# Mutating a minibinder against a putative pterin-4-alpha-carbinolamine dehydratase

The target is a putative bacterial pterin-4-alpha-carbinolamine dehydratase.

Target sequence: MHSLRNKRCLPCEGGVPKLSLEAAKAQIQHLSDGWQLNKDGTEIVGSFSFNDFHESMGFANAVAFVANTEGHHPVLSVAWASCEVRYWTHAIHGLSENDFICAAKIDALYEQYEAPPPVCAIA

Starting binder: SNAALMEAAMRLARELAENPDPNAEPRVAVLPDDDGNPVEVAVRPKSADEDGPEPGAMVIVFPDGTELTAYVDEDGDFRLVIEWPDQ

Modelled complex:
């Protein structure tokens, strides 16, 4: 969802309660279909497909850039033709809005890989 | 943004994935950064107590605590897992 991707991550030093399972379920509705919530509602995992390792690693580098910019990092698993992005907030042992903000920004990265070329004659 | 360090780390990661040693003692390897300065990294097998999906895989630990775990999975495919320390 565009609103999440336009936000900035805020420091989460603990003392802020983690999202409830119900709140996490509501938040994940704003992400692409590639994201799944674990059964405890404590982490989200996004799965992204590519054609080869060059594309997978290129995506992983772009994800790292988002994570560094936001100060909030996932665990990345890079394979030949896919990249898996796992987010949670360590300080609260669960999910915060930051996890969903970063996930939404990562969805925006992936859309660039899928976007069709502009239609010059019509656009 | 440190392309030389990442390239050297990726080369080391592939070598480790191809020749894992789950009983190896932790050791230090030295990788060059973009300025040619030495960066010391720790190399060790992944701890059995931190049972990710890849027990016994080799791990490169950077000075800032970032970890790269490299292994060949059950399907024979190379995998690289990147973990940052503060999350």
């Amino acid at each position: 969802m565009h609103s999440l991707r336009n936000k900035r991550c805020l420091p989460c030093e603990g003392g802020v309660p983690k999202l409830s399972l119900e709140a996490a379920k509501a938040q994940i509705q704003h992400l692409s279909d590639g994201w799944q919530l674990n059964k405890d509602g404590t982490e989200i995992v996004g799965s992204f497909s590519f054609n080869d390792f060059h594309e997978s690693m290129g995506f992983a580098n772009a994800v790292a850039f988002v994570a560094n910019t936001e100060g909030h990092h996932p665990v990345l698993s890079v394979a030949w033709a896919s990249c898996e992005v796992r987010y949670w907030t360590h300080a609260i042992h669960g999910l915060s809005e930051n996890d969903f903000i970063c996930a939404a920004k990562i969805d925006a990265l992936y859309e660039q890989y899928e976007a069709p070329p502009p239609v010059c004659a019509i656009a | 943004s440190n392309a030389a360090l990442m390239e050297a780390a990726m080369r080391l990661a592939r070598e480790l994935a191809e020749n894992p040693d789950p009983n190896a003692e932790p050791r230090v390897a030295v990788l060059p950064d973009d300025d040619g300065n030495p960066v010391e990294v720790a190399v060790r097998p992944k701890s059995a107590d931190e049972d990710g999906p890849e027990p016994g895989a080799m791990v490169i630990v950077f000075p800032d605590g970032t970890e790269l775990t490299a292994y060949v999975d059950e399907d024979g495919d190379f995998r690289l897992v990147i973990e940052w320390p503060d999350q």

Every structure and binding outcome here is a computer prediction, not a measurement.

## Trial 1: Phe for Leu80, Gly for Asp86, Tyr for Gln87

Q: Should I expect phenylalanine in place of the binder's Leu80, glycine in place of Asp86 and tyrosine in place of Gln87 to boost binding?

A: No, expect a decline. Phe80 reaches target Phe53, but binder Phe78 loses that same contact. Tyr87 gives up glutamine's hydrogen bond to the target's His73 backbone and, like Gly86, only grazes target His90. Either loss could matter. The starting binder remains the template, the best design so far.

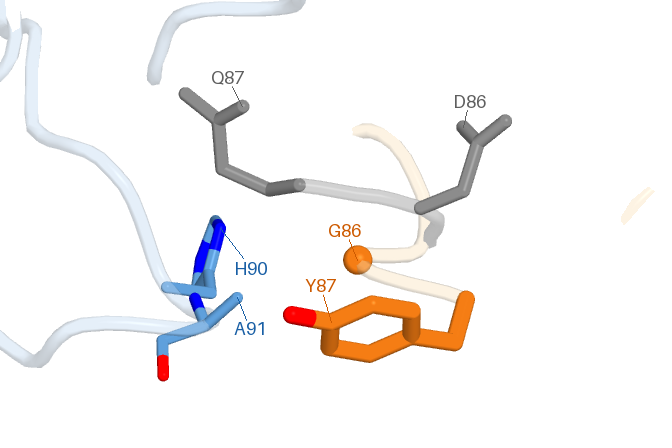
Tyrosine in place of Gln87 and glycine in place of Asp86 near target His90 and Ala91, with the old binder overlaid on the new pose (old side chains gray, new orange, target blue). Dashes in these pictures mark polar contacts in a single prediction; the text goes by what most predictions agree on, which may be fewer bonds.

## Trial 2: Leu for Phe78, Leu for Ile82, Ser for Glu83

Q: True or false: leucine in place of both Phe78 and Ile82, with serine in place of Glu83, would cost some predicted binding.

A: True, predicted binding is lost. Both leucines keep their predecessors' contacts, with target Phe53 and Leu76 respectively, but Ser83 no longer meets target Val75. Serine may be too short, though the mutations cannot be judged separately.

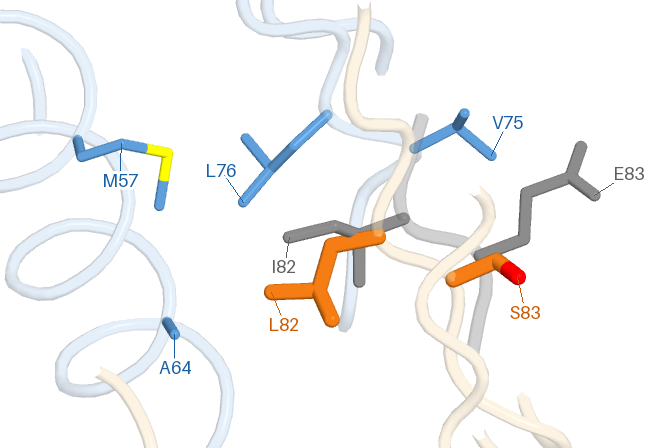
Leucine in place of Ile82 and serine in place of Glu83, with target Met57, Ala64, Val75 and Leu76.

## Trial 3: Met for Leu80

Q: If we introduce methionine in place of Leu80, should we expect the binder to improve?

A: Yes, a large improvement is expected. Met80, on the binder's fifth strand, keeps the backbone hydrogen bond to target Val78 and adds contact with target Phe53. The binder's first helix changes partners too: Met10 leaves Phe53, Ala3 and Met6 engage target Asn61, and Arg11 meets target Met57. A flexible, unbranched side chain plausibly lets strand and helix settle together. This becomes the template.

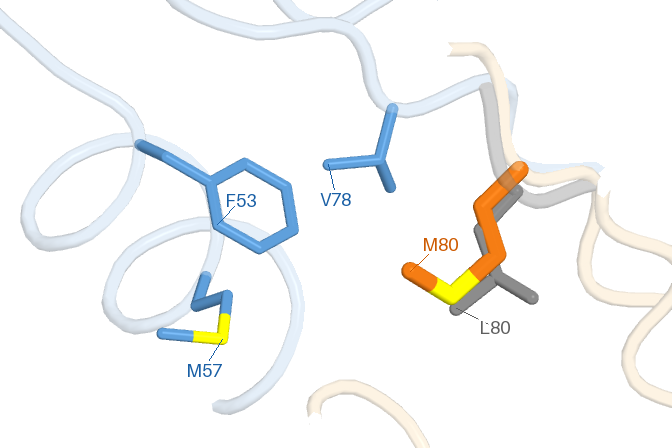
Methionine in place of Leu80, with target Phe53, Met57 and Val78.

## Trial 4: Ile for Val81

Q: Should I expect isoleucine in place of Val81 to boost binding?

A: No, expect essentially no change. Either residue only brushes the target strand from Val75 to Ser77, so the extra carbon seems to have little to do.

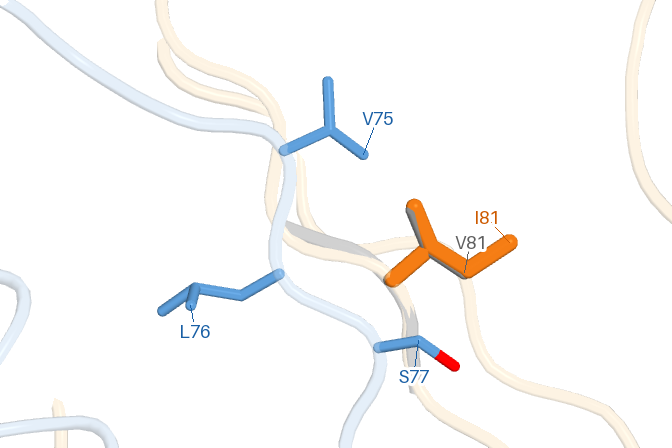
Isoleucine in place of Val81, with target Val75, Leu76 and Ser77.

## Trial 5: Phe for Met10, Glu for Arg14, Thr for Met80

Q: True or false: phenylalanine in place of Met10, glutamate in place of Arg14 and threonine in place of Met80 would weaken predicted binding.

A: True, and the predicted loss is large. Phe10 adds contacts with target Phe53 and Val78, but Glu14 abandons target Phe53 and Trp80, and Thr80 keeps only its backbone bond. Shorter polar side chains probably cover this aromatic patch poorly, although Phe10 may share the blame.

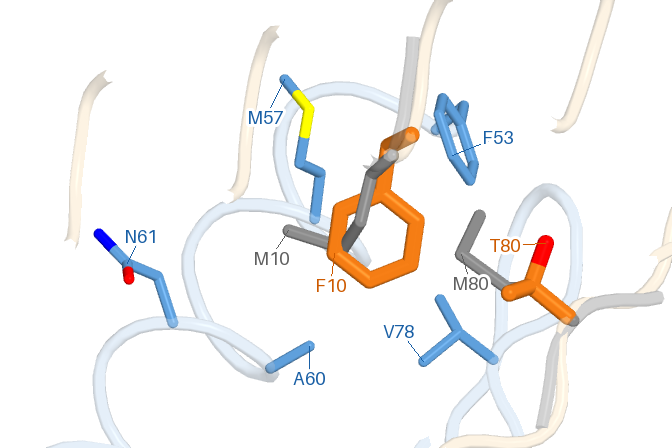
Phenylalanine in place of Met10 and threonine in place of Met80, with target Phe53, Met57, Ala60, Asn61 and Val78.

## Trial 6: Ser for Ala3, Asn for Arg11, Gln for Ile82

Q: With serine in place of Ala3, asparagine in place of Arg11 and glutamine in place of Ile82, should we expect improvement?

A: No, expect a steep decline. The binder shifts, Ser3 lacks alanine's backbone bond to target Asn61, and Asn11 loses target Met57. Gln82 still bonds to the backbone of target Leu76 but no longer nestles against it, suggesting that a polar amide suits this greasy spot poorly.

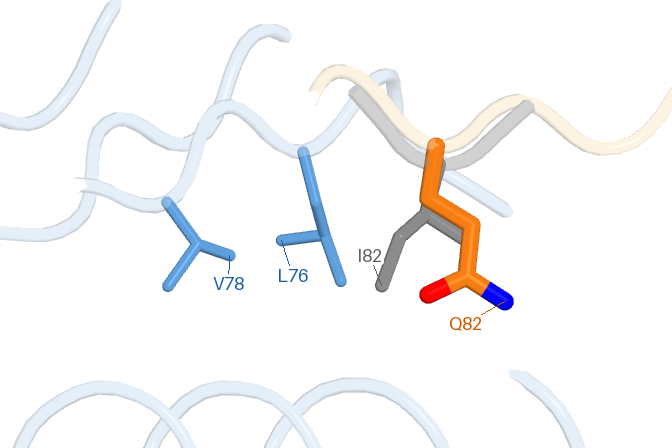
Glutamine in place of Ile82, with target Leu76 and Val78.

## Trial 7: Asp for Glu7

Q: Should I expect aspartate in place of Glu7 to strengthen binding?

A: No, a decline is predicted. This helix position only skims the target before and after. Binder Arg11 loses its contact with target Met57, so the effect may be indirect.

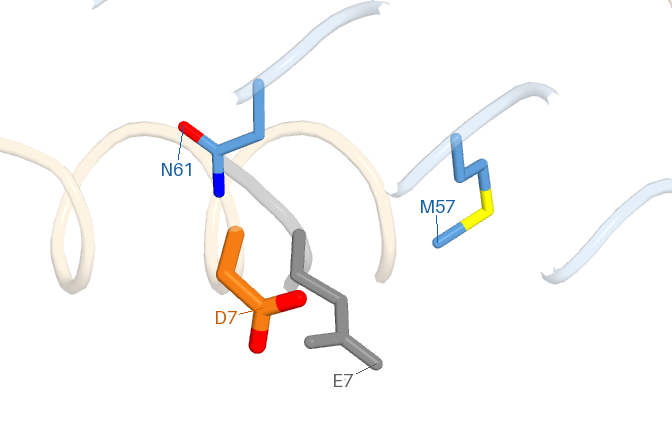
Aspartate in place of Glu7, with target Met57 and Asn61.

## Trial 8: Ala for Arg79, Leu for Ile82, Asn for Gln87

Q: True or false: alanine in place of Arg79, leucine in place of Ile82 and asparagine in place of Gln87 would reduce modelled binding.

A: True, modelled binding falls sharply. Asn87 gains hydrogen bonds to target His73, Trp88 and His90, and Leu82 holds on to target Leu76. However, Ala79 cannot make arginine's hydrogen bond to target Ser77, and binder Ala3 and Arg11 lose their contacts. New bonds at the tail apparently do not compensate.

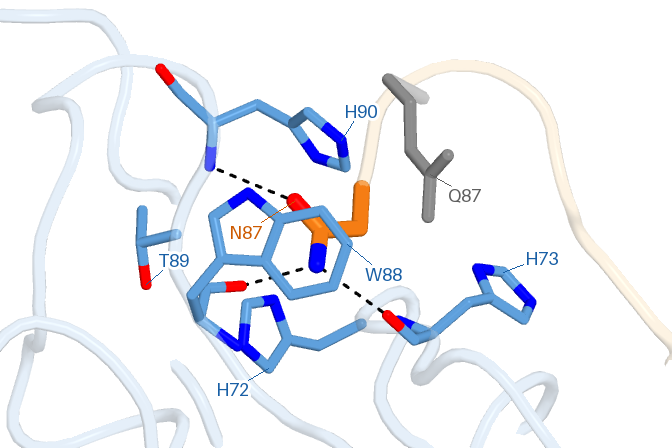
Asparagine in place of Gln87 near target His73, Trp88 and His90, with the old binder overlaid on the new pose.

## Trial 9: Lys for Arg14

Q: If we put lysine in place of Arg14, should we expect a better binder?

A: No, expect no meaningful change. Lysine loses target Trp80 but still lies against target Phe53. Another long, positively charged side chain seems to serve about as well.

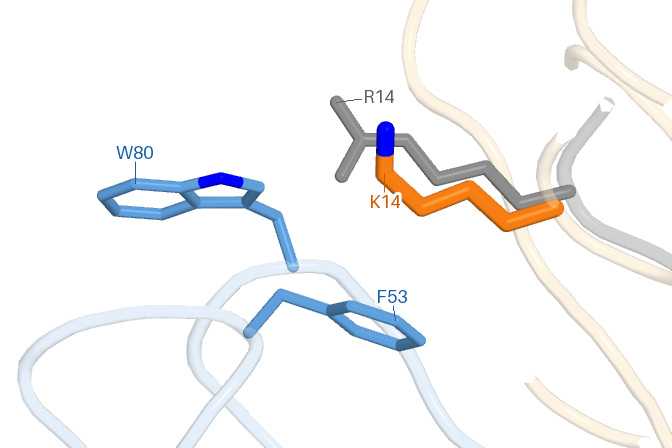
Lysine in place of Arg14, with target Phe53 and Trp80.

## Trial 10: Tyr for Trp84

Q: Should I expect tyrosine in place of Trp84 to boost binding?

A: No, expect a large decline. Trp84, in the binder's tail, rests against target Ala64, His73, Pro74 and Leu76, while tyrosine retains only His73. Its single ring is probably too small to span this largely nonpolar site.

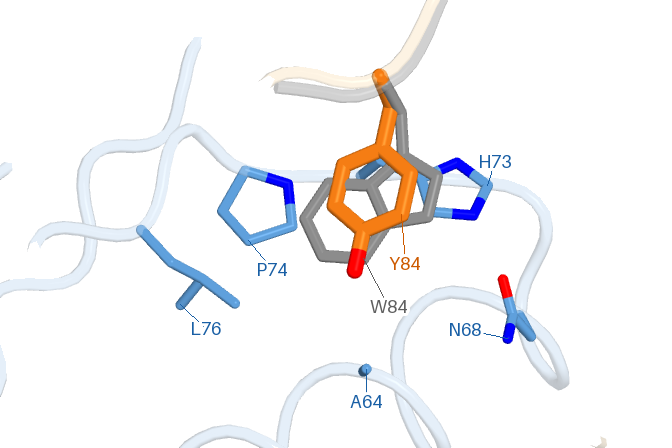
Tyrosine in place of Trp84, with target Ala64, Asn68, His73, Pro74 and Leu76.

## Trial 11: Thr for Trp84

Q: True or false: threonine in place of Trp84 would cost some predicted binding.

A: True, the predicted cost is heavy. The binder cannot be placed reliably, so its new contacts are unknown. A small polar side chain presumably cannot fill the space tryptophan leaves.

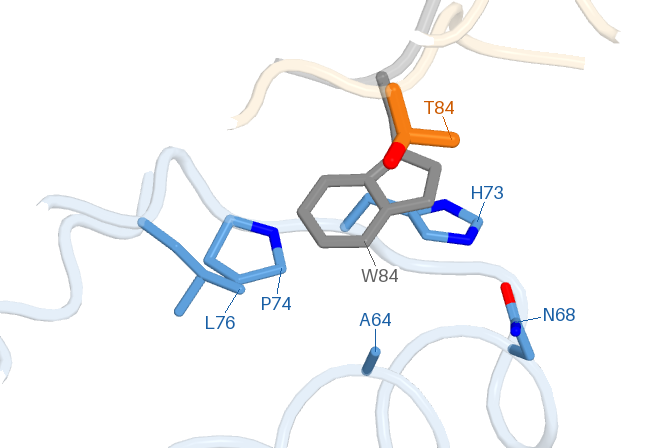
Threonine in place of Trp84, with target Ala64, Asn68, His73, Pro74 and Leu76.

## Trial 12: Pro for Ala3, Asp for Glu7, Pro for Phe78

Q: If we introduce proline in place of both Ala3 and Phe78, plus aspartate in place of Glu7, should we expect improvement?

A: Yes, improvement is expected. Pro3 keeps the backbone bond to target Asn61 and adds target Phe65, while Pro78 keeps target Phe53 and adds target Trp80. Elsewhere, binder Asp77 also meets Trp80, Met80 gains target Met57 as Arg11 loses it, and Trp84 hydrogen-bonds to target Asn68.

Proline rings often sit well against aromatic faces. Since Asp7 stays peripheral and is unfavorable alone, the prolines are the likelier contributors, though neither is tested by itself. All three mutations join the template.

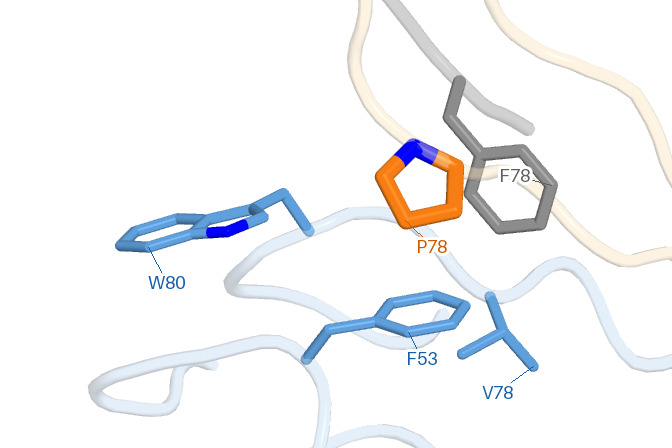
Proline in place of Phe78, with target Phe53, Val78 and Trp80.

## Trial 13: Ser for Asn2, Glu for Asp77, Ile for Val81

Q: Should I expect a boost from serine in place of Asn2, glutamate in place of Asp77 and isoleucine in place of Val81?

A: No, expect about the same binding. Position 2 has no lasting target contact, Glu77 preserves the contact with target Trp80, and Ile81 stays marginal. Binder Ser1 slips off target Phe65 without evident cost.

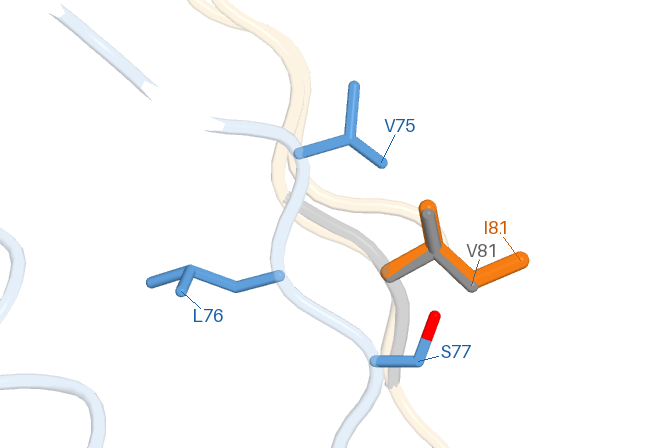
Isoleucine in place of Val81, beside target Val75, Leu76 and Ser77.

## Trial 14: Ile for Val81

Q: True or false: isoleucine in place of Val81, alone on the current template, would weaken predicted binding.

A: False; predicted binding is retained. As on the earlier template, both side chains merely graze the target strand. Valine stays.

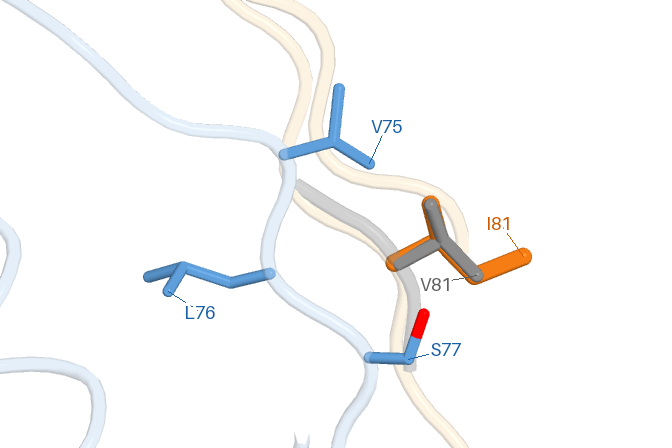
Isoleucine in place of Val81, near target Val75, Leu76 and Ser77.

## Trial 15: Ile for Arg79

Q: With isoleucine in place of Arg79, should we expect the binder to improve?

A: No, expect a decline. Arginine lies against target Ala79, whereas isoleucine only brushes target Val78. Binder Trp84 also loses its bond to target Asn68. Reach may matter more here than hydrophobicity.

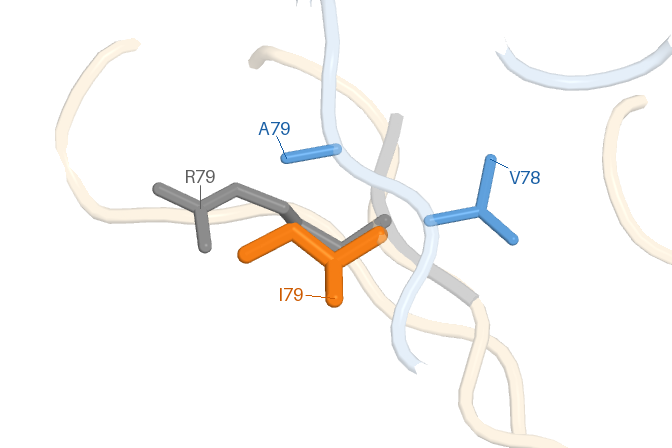
Isoleucine in place of Arg79, with target Val78 and Ala79.

## Trial 16: Ser for Asn2

Q: Should I expect serine in place of Asn2 to boost binding?

A: No, expect little change. Neither residue steadily engages the target. Binder Ser1 again leaves target Phe65, suggesting that this contact is dispensable.

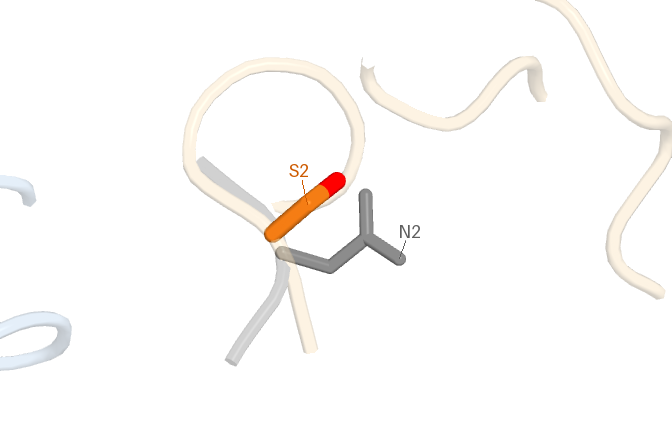
Serine in place of Asn2, with no target residue near enough to draw.

## Trial 17: Phe for Met10

Q: True or false: phenylalanine in place of Met10 would cost some computed binding.

A: True, computed binding drops steeply. Phe10 keeps target Ala60 and Asn61 but loses target Met57, and binder Trp84's bond to target Asn68 disappears. A rigid ring may fit against the target helix less comfortably than pliable methionine, even when it touches more residues, as in trial 5.

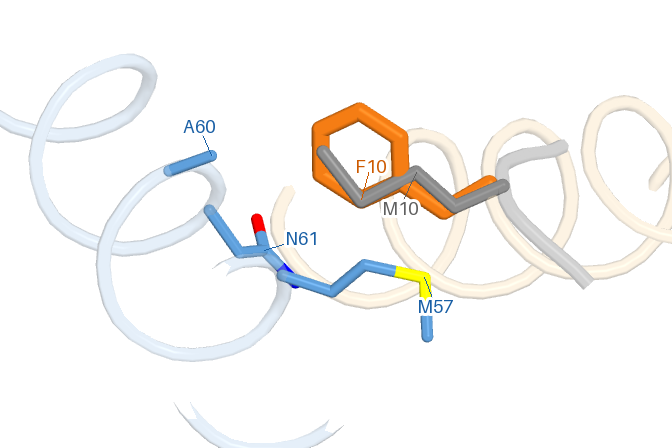
Phenylalanine in place of Met10, with target Met57, Ala60 and Asn61.

## Trial 18: Val for Pro3

Q: If we introduce valine in place of Pro3, should we expect improvement?

A: No, expect no meaningful change. Valine, also compact and nonpolar, preserves the contacts with target Asn61 and Phe65. Binder Met10 loses target Ala60, and Trp84 loses its bond to target Asn68, so that bond alone probably does not explain the declines in trials 15 and 17.

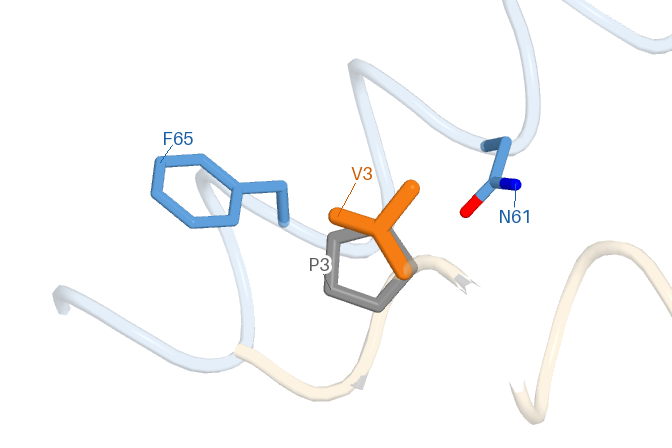
Valine in place of Pro3, with target Asn61 and Phe65.

## Trial 19: Gln for Ser1, Asn for Asp7, Ser for Asp77

Q: Should I expect glutamine in place of Ser1, asparagine in place of Asp7 and serine in place of Asp77 to boost binding?

A: No, expect a decline. Gln1 keeps target Phe65 and Asn7 gains a hydrogen bond to target Asn61, but binder Pro3 loses both partners. Ser77 leaves target Trp80, and binder Pro78 leaves target Phe53. These losses seem to outweigh the new bond.

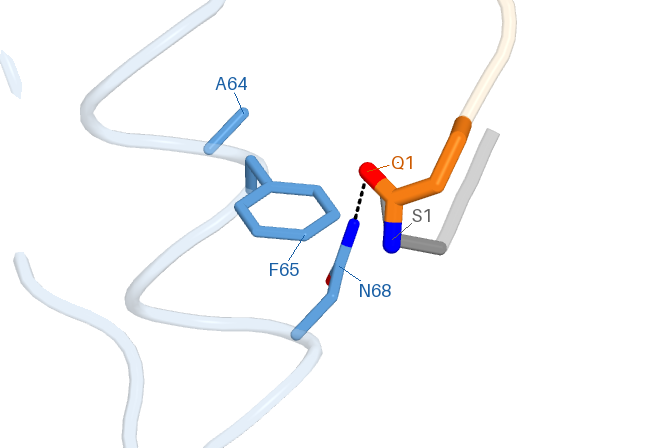
Glutamine in place of Ser1, with target Ala64, Phe65 and Asn68.

## What this target wants

The best design comes from trial 12 and is predicted to bind far better than the start. It carries proline in place of Ala3 and Phe78, aspartate in place of Glu7, and methionine in place of Leu80.

Final binder: SNPALMDAAMRLARELAENPDPNAEPRVAVLPDDDGNPVEVAVRPKSADEDGPEPGAMVIVFPDGTELTAYVDEDGDPRMVIEWPDQ

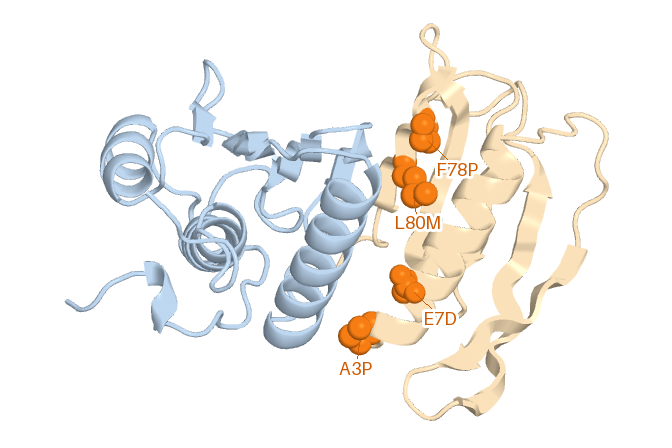
The final complex, with the target pale blue, the binder pale orange and side chains that differ from the start as orange spheres.

The predictions favor a binder strand that pairs with the backbone of target Leu76 and Val78 through positions 82 and 80. They prefer flexible methionine at 80 against target Phe53 and Met57, long arginine at 79, probably hydrophobic isoleucine at 82, and broad tryptophan just beyond at 84. Pro78 and an acidic residue at 77 sit against target Trp80, though their individual value is untested.

On the binder's helix, the predictions favor compact proline or valine at 3 beside target Phe65, methionine at 10, and arginine or lysine at 14. Positions 2 and 81 tolerate conservative swaps without gain.

The clearest things to avoid are a smaller residue at binder position 84, phenylalanine at 10 and, less severely, isoleucine at 79 or aspartate at 7 by itself. Polar side chains at 80 and 82 also look unfavorable, although that evidence comes only from combined mutations.